The starting design is a 63-residue minibinder whose three helices lie against a mostly helical surface of its target, a DUF2383 domain-containing protein from Xanthomonadales. Every structure here is modeled and every binding outcome is predicted from those models, with nothing measured.

Target: MSTTSNLKDLIELLNDGEKFYDEAATKVKTAAYADLFRRMARQKQAIASDLSARLAAYGETAPQGGTMLGSLRKFYTDMRASMTKDNEAVYVGQLEQTEDRILEAFRDDLTQSEDMELRRIAERHYPDLKRTHDEMRDLKRRLAA

Starting design: SLEEEVDKKIEEFIEEARKVGITSEADALKTLIELFEEIGIPKSELVKLVFKMAKERYEKLKQ

Predicted starting complex, target first:
């Protein structure tokens, strides 16, 4: 396993998620959704901060931005939302997909890591990450109905 | 026209894809089609037209 490469990739995904949630919060009309999205952004920021600190212990610098594809996904979501009256379903759908990617990478790269400090970071954040992932999945399903 | 509006949005997506390193129009369109499919079946007639026109353009490029 390339521990530092996996950390950088995961930090980029978390940076994607943070930015995406913050921007979506400015676009949706339902205050409860905007509040949820802001809390999700802070959650991603907190995880990325912990991982960045661990990456620094390896002598590496954390990526400053998100992924190439994440920027394109955000542009796509804004474009599609502008074309529909139910823009909240579009934002929730794409945010839930981002949650899927983060949770998968979190499981693959952190919970199974030989680095004990990464496993501790995972143990600290995983319960909330899993719970909020499931919350977004349930919201996606409810809005799709 | 609606088709002109849709074509403009497809072009905007292709250009944004270029900015992030996806310089092939076919690859950009494939990415756009995949993003539409991730959300599920579109309900808006405008969104359906974007999806249809993106697929048609992609198929022409692959010939």
């Amino acid at each position: 396993m390339s521990t530092t490469s996996n950390l950088k990739d995961l930090i980029e995904l978390l940076n994607d998620g943070e930015k995406f949630y913050d921007e979506a919060a400015t676009k949706v009309k339902t205050a409860a959704y905007a509040d949820l999205f802001r809390r999700m952004a802070r959650q991603k920021q907190a995880i990325a901060s912990d991982l960045s600190a661990r990456l620094a212990a390896y002598g590496e610098t954390a990526p400053q931005g998100g992924t190439m594809l994440g920027s394109l996904r955000k542009f796509y979501t804004d474009m599609r939302a502008s074309m529909t009256k139910d823009n909240e379903a579009v934002y929730v759908g794409q945010l839930e997909q981002t949650e899927d990617r983060i949770l998968e990478a979190f499981r693959d790269d952190l919970t199974q890591s030989e680095d004990m400090e990464l496993r501790r970071i995972a143990e600290r954040h995983y319960p909330d990450l899993k719970r909020t992932h499931d919350e977004m999945r349930d919201l996606k399903r409810r809005l799709a109905a | 026209s609606l088709e002109e509006e849709v074509d403009k949005k497809i072009e905007e997506f292709i250009e944004e894809a270029r900015k992030v390193g996806i310089t092939s129009e076919a690859d950009a369109l494939k990415t756009l089609i995949e993003l539409f499919e991730e959300i599920g079946i579109p309900k808006s007639e405008l969104v359906k037209l974007v999806f249809k026109m993106a697929k048609e353009r992609y198929e022409k490029l692959k010939q």

On the binder's first helix, Phe13, Glu16, Ala17 and Val20 cover a hydrophobic patch made of target Met68, Leu72, Phe75 and Tyr76. The second helix lies along target Tyr76 and Arg80, with its Glu38 forming a salt bridge to target Arg73. The third gathers Leu46, Val47 and Val50 around target Met83.

What happens on changing binder valine 47 to alanine? Predicted affinity is much higher. Valine touches target Arg80 and Met83, while alanine keeps only Met83, and the backbone of binder Phe36 gains hydrogen bonds to target Tyr76 and Arg80. The smaller side chain probably lets the neighboring helix settle closer. This variant becomes the working design.

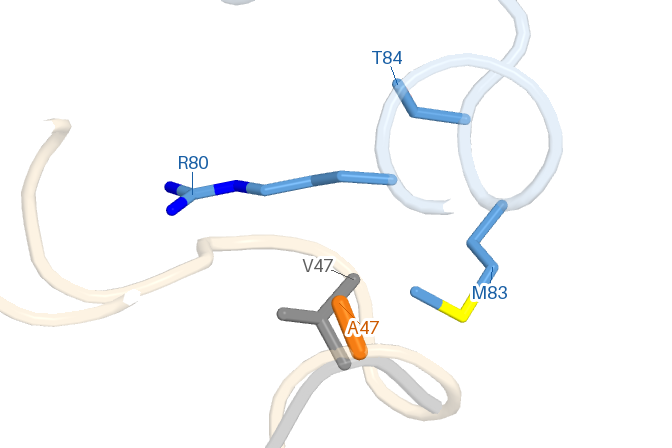
Valine 47 to alanine, with the old side chain gray, the new one orange, and target Arg80, Met83 and Thr84 blue. Only one of the repeated predictions is pictured each time, with dashes for its possible hydrogen bonds; the text goes by what most predictions agree on, which may be fewer bonds.

What about glycine 40 to arginine with serine 44 to lysine, both in a binder loop? The variant ranks lower than the working design. Glycine's backbone hydrogen bond to target Arg80 disappears, as do serine's bond to the backbone of target Met83 and the backbone bonds from binder Phe36. Added positive charge may sit poorly near Arg80, though either substitution could be responsible.

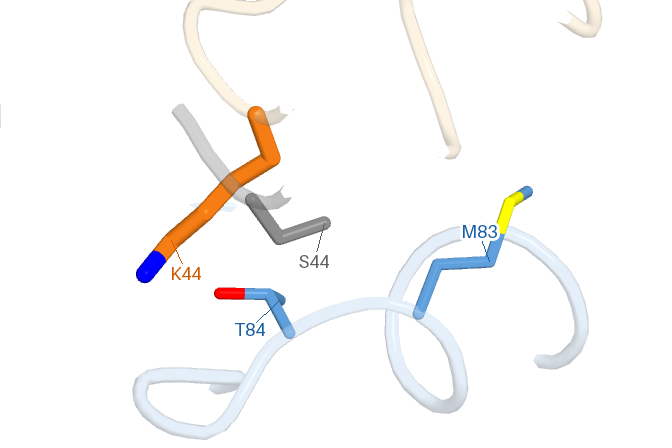
Serine 44 to lysine, beside target Met83 and Thr84.

How does alanine 17 to leucine fare? Computed binding goes down sharply. Alanine rests against target Leu72, and with leucine the model finds no reliable placement for the binder. The helices may approach too closely here for much more than a methyl group.

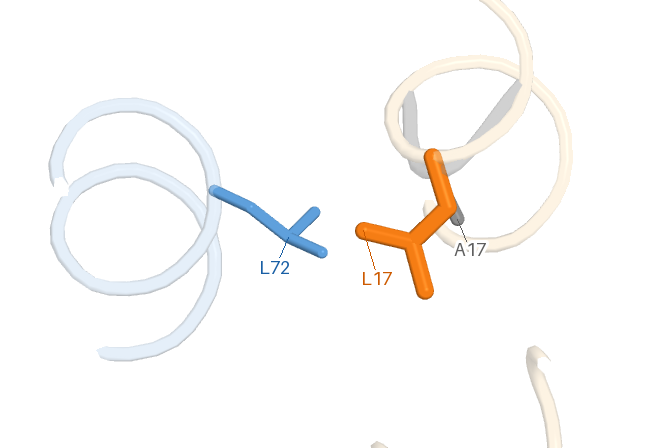
Alanine 17 to leucine, overlaid on the earlier pose near target Leu72.

And valine 50 to isoleucine? This is predicted to destabilize the complex greatly. Either residue touches target Met83, but binder Ala47 now loses that methionine, and binder Phe36 loses its hydrogen bond to target Arg80. The extra carbon may prop the surfaces apart.

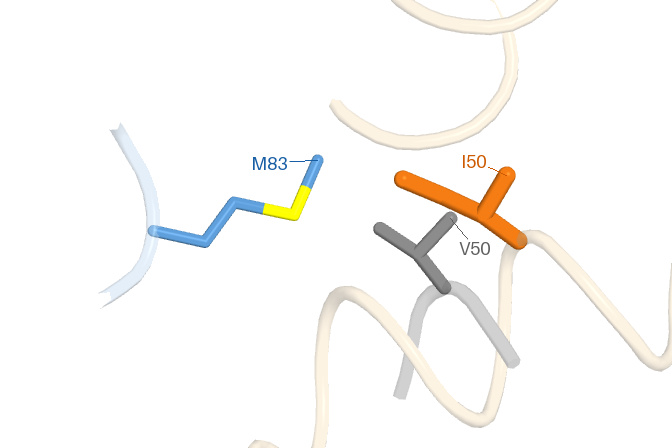
Valine 50 to isoleucine, next to target Met83.

What comes of pairing phenylalanine 13 to tryptophan with leucine 35 to alanine? The variant is far less likely to bind, by the model. In the working design, Phe13 meets target Leu72, Phe75 and Tyr76, and Leu35 meets target Arg73 and Tyr76; the variant has no dependable pose. Crowding at one site or a hollow at the other could explain this.

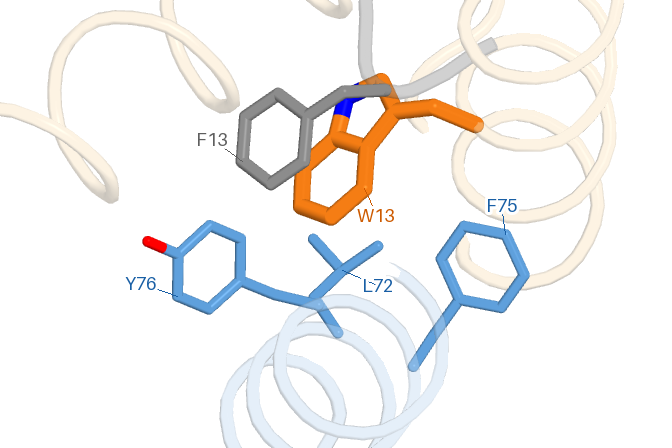
Phenylalanine 13 to tryptophan, among target Leu72, Phe75 and Tyr76.

What if the pair is phenylalanine 13 to tyrosine and glutamate 16 to isoleucine? Predicted affinity is much lower. Isoleucine adds target Leu72 to glutamate's contact with Phe75, but tyrosine loses target Tyr76, and binder Phe36 loses its backbone hydrogen bonds. A hydroxyl may be unwelcome in this oily patch, although the two effects cannot be separated.

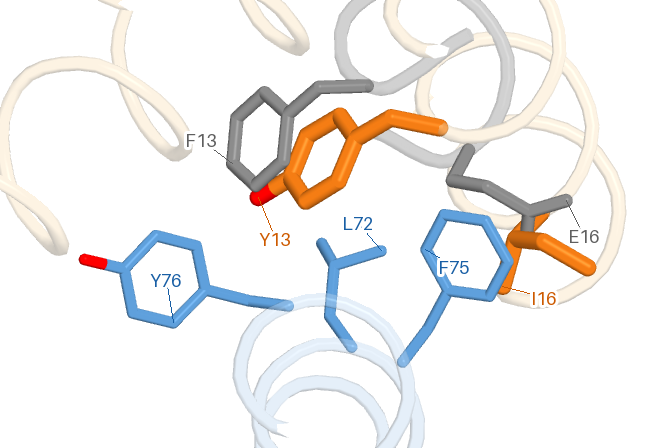
Phenylalanine 13 to tyrosine and glutamate 16 to isoleucine, facing target Leu72, Phe75 and Tyr76.

Where does leucine 46 to methionine land? It ranks about level, and the working design keeps leucine. Both side chains lie against target Met83, so a flexible hydrophobic residue of similar size appears to do the same job. Binder Phe36 loses its hydrogen bond to target Arg80 at no evident cost.

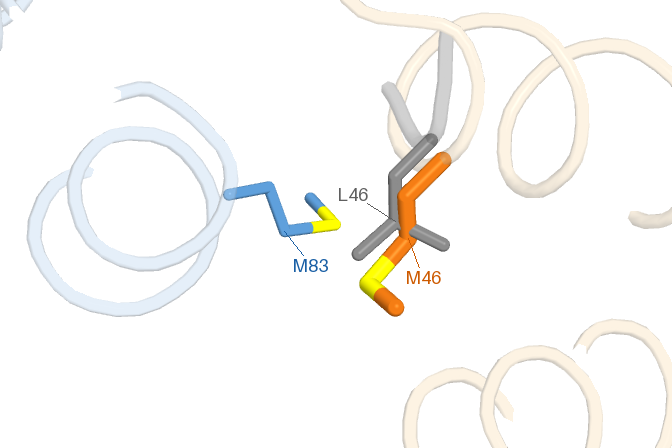
Leucine 46 to methionine, alongside target Met83.

How about isoleucine 41 to aspartate with lysine 43 to proline, both in the loop? Computed binding goes down. Position 41 only grazes target Arg80 before and after, while position 43 trades faint contact with target Leu143 and Ala144 for equally faint contact with Arg80 and Thr84. Binder Phe36 again loses its bond to Arg80, but the contacts offer no clear explanation.

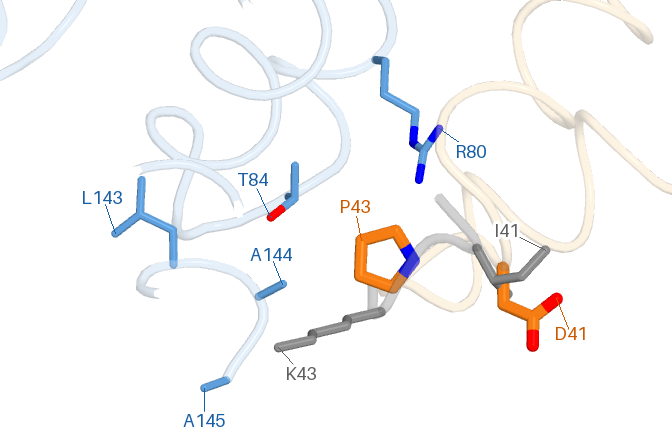
Isoleucine 41 to aspartate and lysine 43 to proline, with target Arg80, Thr84, Leu143, Ala144 and Ala145.

What follows from valine 20 to isoleucine plus leucine 35 to valine? The variant ranks far lower. Binder Val20 normally touches target Met68 and Leu72, and binder Leu35 touches target Arg73 and Tyr76, but now the binder's placement is uncertain. Both replacements are hydrophobic, which suggests that shape matters at one or both sites.

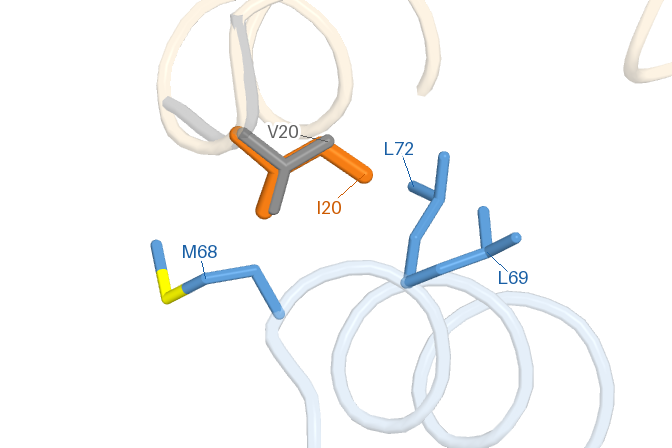
Valine 20 to isoleucine, overlaid on the earlier pose by target Met68, Leu69 and Leu72.

What do glutamate 12 to lysine, on the first helix, and glycine 40 to isoleucine do together? They are predicted to destabilize the complex. Lysine leans on target Phe75, which glutamate hardly reaches. However, position 40 loses its hydrogen bond to target Arg80, binder Ile39 slips off that arginine, and binder Phe36 loses its backbone bonds. The same losses accompany arginine at 40, hinting that the loop needs a conformation glycine adopts easily.

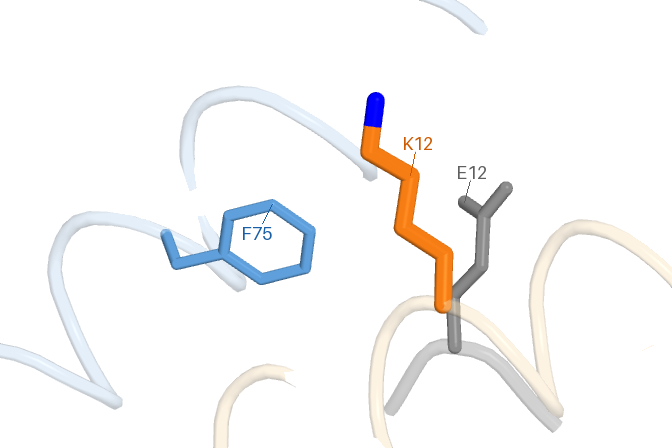
Glutamate 12 to lysine, near target Phe75.

How does phenylalanine 36 to tyrosine fare alongside lysine 43 to proline? Computed binding goes down steeply. Binder Phe36 lies against target Tyr76 and Arg80, while binder Lys43 only brushes the target; with both replaced, the model cannot settle on a placement. The hydroxyl may crowd the interface, or proline, present in an earlier lower-ranked variant, may strain the loop.

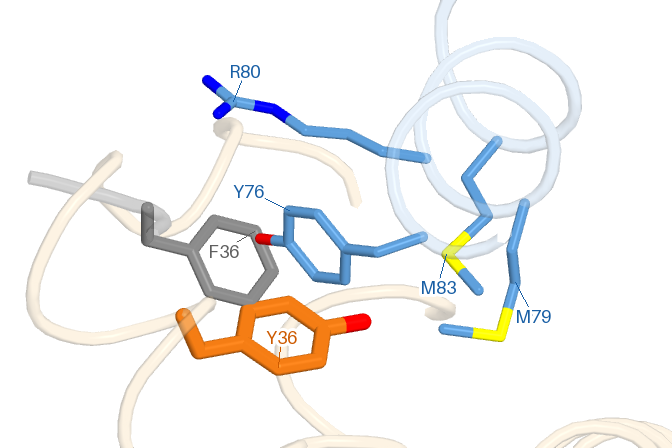
Phenylalanine 36 to tyrosine, with target Tyr76, Met79, Arg80 and Met83.

What is the effect of leucine 46 to phenylalanine? Predicted affinity is lower. The ring still touches target Met83, and binder Phe13 and Glu16 even gain contact with target Met79 and Leu72, respectively. These contacts do not explain the drop; perhaps a rigid ring fits less comfortably than leucine or methionine.

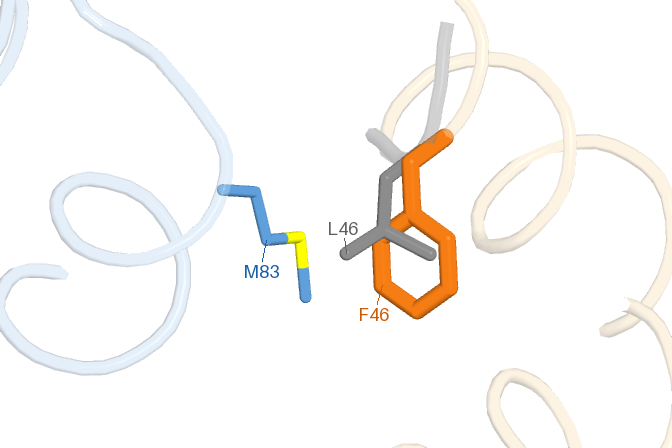
Leucine 46 to phenylalanine, beside target Met83.

And isoleucine 41 to proline? It is predicted to stabilize the complex, and joins the working design. Where isoleucine only skims target Arg80, proline's backbone forms a hydrogen bond to it, although binder Phe36 gives up its own. Binder Glu38 gains a backbone bond to target Lys140, and binder Ile39 reaches target Gly93. Proline's rigidity may hold the loop in a suitable shape.

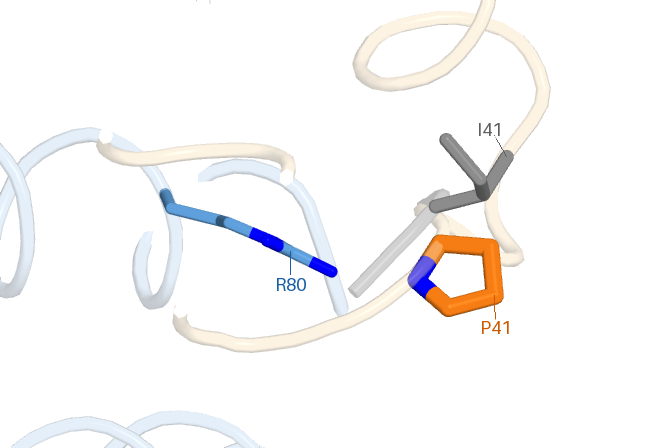
Isoleucine 41 to proline, next to target Arg80.

What comes of leucine 35 to phenylalanine with serine 44 to alanine? Computed binding goes up, and both substitutions enter the working design. Phenylalanine keeps leucine's contacts with target Arg73 and Tyr76 and adds Leu69 and Leu72. Alanine loses serine's hydrogen bond to target Met83 and rests on Thr84. Binder Phe36 regains its bond to target Arg80, and binder Glu38 its salt bridge to target Arg73. Wider hydrophobic coverage is a plausible cause, but neither substitution is tested alone.

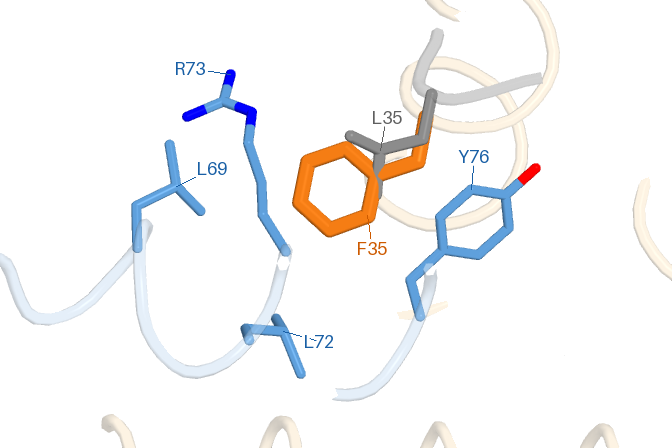
Leucine 35 to phenylalanine, among target Leu69, Leu72, Arg73 and Tyr76.

What about glutamate 38 to aspartate with alanine 47 to leucine? By the model, this variant is far less likely to bind, and it sits differently. Aspartate makes no lasting contact, whereas glutamate forms salt bridges with target Arg73 and Arg101. Position 47 moves from target Met83 to Met68 and Leu69. The shorter acid may fall short of the arginines, and leucine may overfill a site where alanine outranks valine.

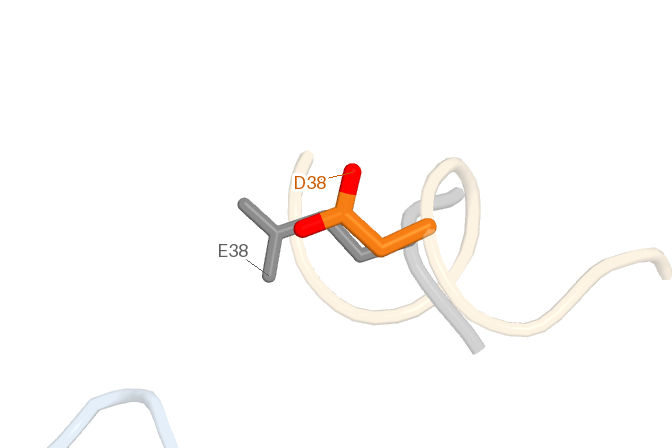
Glutamate 38 to aspartate, with the old binder overlaid on the new pose and no target residue near enough to draw.

Where does isoleucine 39 to glycine, on the second helix, land? It ranks lower. Isoleucine nestles among target Tyr76, Arg80, Gly93 and Gln94, while glycine scarcely reaches Gln94 and Gln97. Binder Phe36 and Gly40 also lose their backbone bonds to target Arg80. Removing the side chain probably leaves a gap and loosens the helix end.

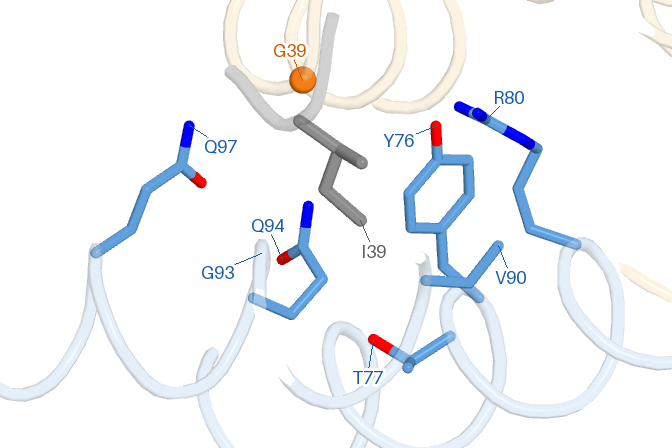
Isoleucine 39 to glycine, with target Tyr76, Arg80, Gly93, Gln94 and Gln97 among the residues around it.

What does glutamate 12 to threonine do? Predicted affinity is essentially unchanged, so the working design keeps glutamate. Threonine makes firmer contact with target Phe75, but this position seems peripheral enough for that to matter little.

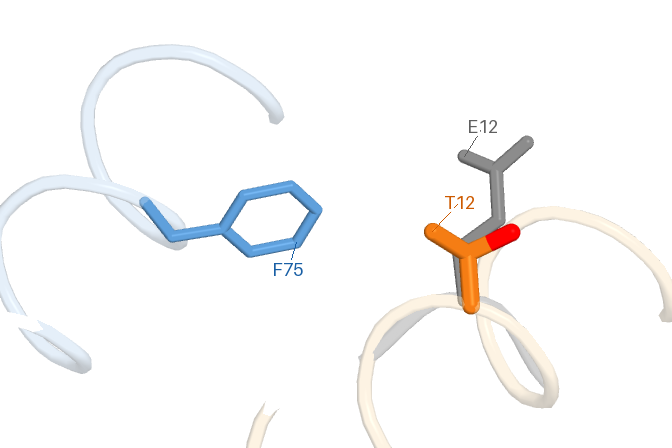
Glutamate 12 to threonine, near target Phe75.

How about glutamate 16 to glycine? The variant ranks far lower. Glutamate lies against target Phe75, whereas glycine makes only glancing contact with target Leu72 and Phe75. The likely costs are an uncovered aromatic ring and a less stable first helix, since glycine favors helices poorly.

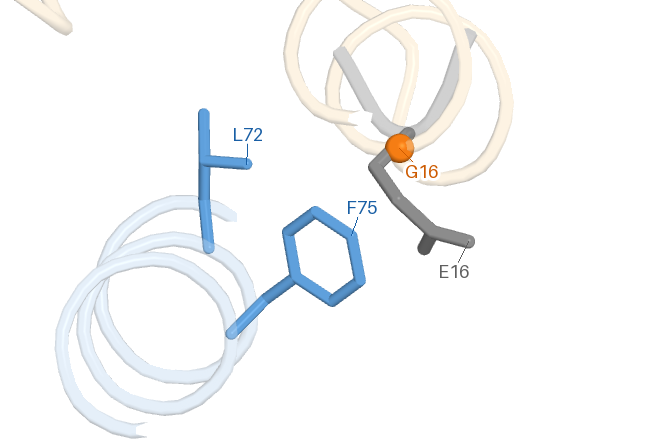
Glutamate 16 to glycine, facing target Leu72 and Phe75.

What happens on changing valine 20 to tryptophan? This is predicted to destabilize the complex severely. Valine fits against target Met68 and Leu72, while tryptophan leaves the binder without a trustworthy pose. Its double ring is probably too large for the space.

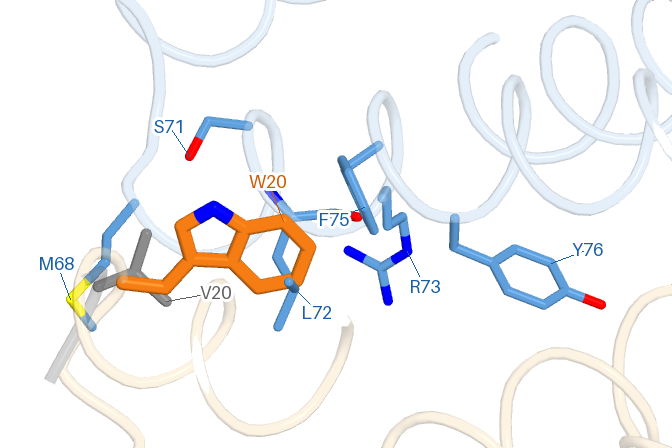
Valine 20 to tryptophan, overlaid on the earlier pose by target residues including Met68, Ser71 and Leu72.

The best design overall combines valine 47 to alanine, isoleucine 41 to proline, leucine 35 to phenylalanine and serine 44 to alanine. It ranks far higher than the start, and its interface is modeled with confidence.

Final design: SLEEEVDKKIEEFIEEARKVGITSEADALKTLIEFFEEIGPPKAELAKLVFKMAKERYEKLKQ

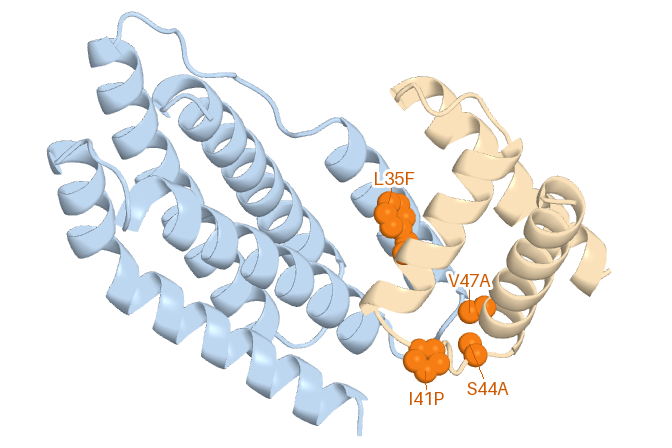
The final complex, with the target pale blue, the binder pale orange, and side chains that differ from the start as orange spheres.

Against this target, the predictions favor closely fitted hydrophobic side chains. The patch around target Leu72, Phe75 and Tyr76 is best served by phenylalanines at binder positions 13, 35 and 36, compact Ala17 and Val20, and a side chain at 16 that covers target Phe75. Around target Met83, they favor alanine at binder position 47, valine at 50, and leucine or methionine at 46. Between these regions, the best model has binder Glu38 reaching target Arg73 and Arg101, binder Ile39 filling the space beside target Gln94, and binder Gly40 and Pro41 offering their backbones to target Arg80.

The predictions disfavor extra bulk at binder positions 17, 20 and 50, a ring at 46, and glycine at 16 or 39. Replacing binder Phe13, Phe36, Glu38 or Gly40, shrinking position 35, or placing proline at 43 also looks risky, though that evidence comes only from paired substitutions.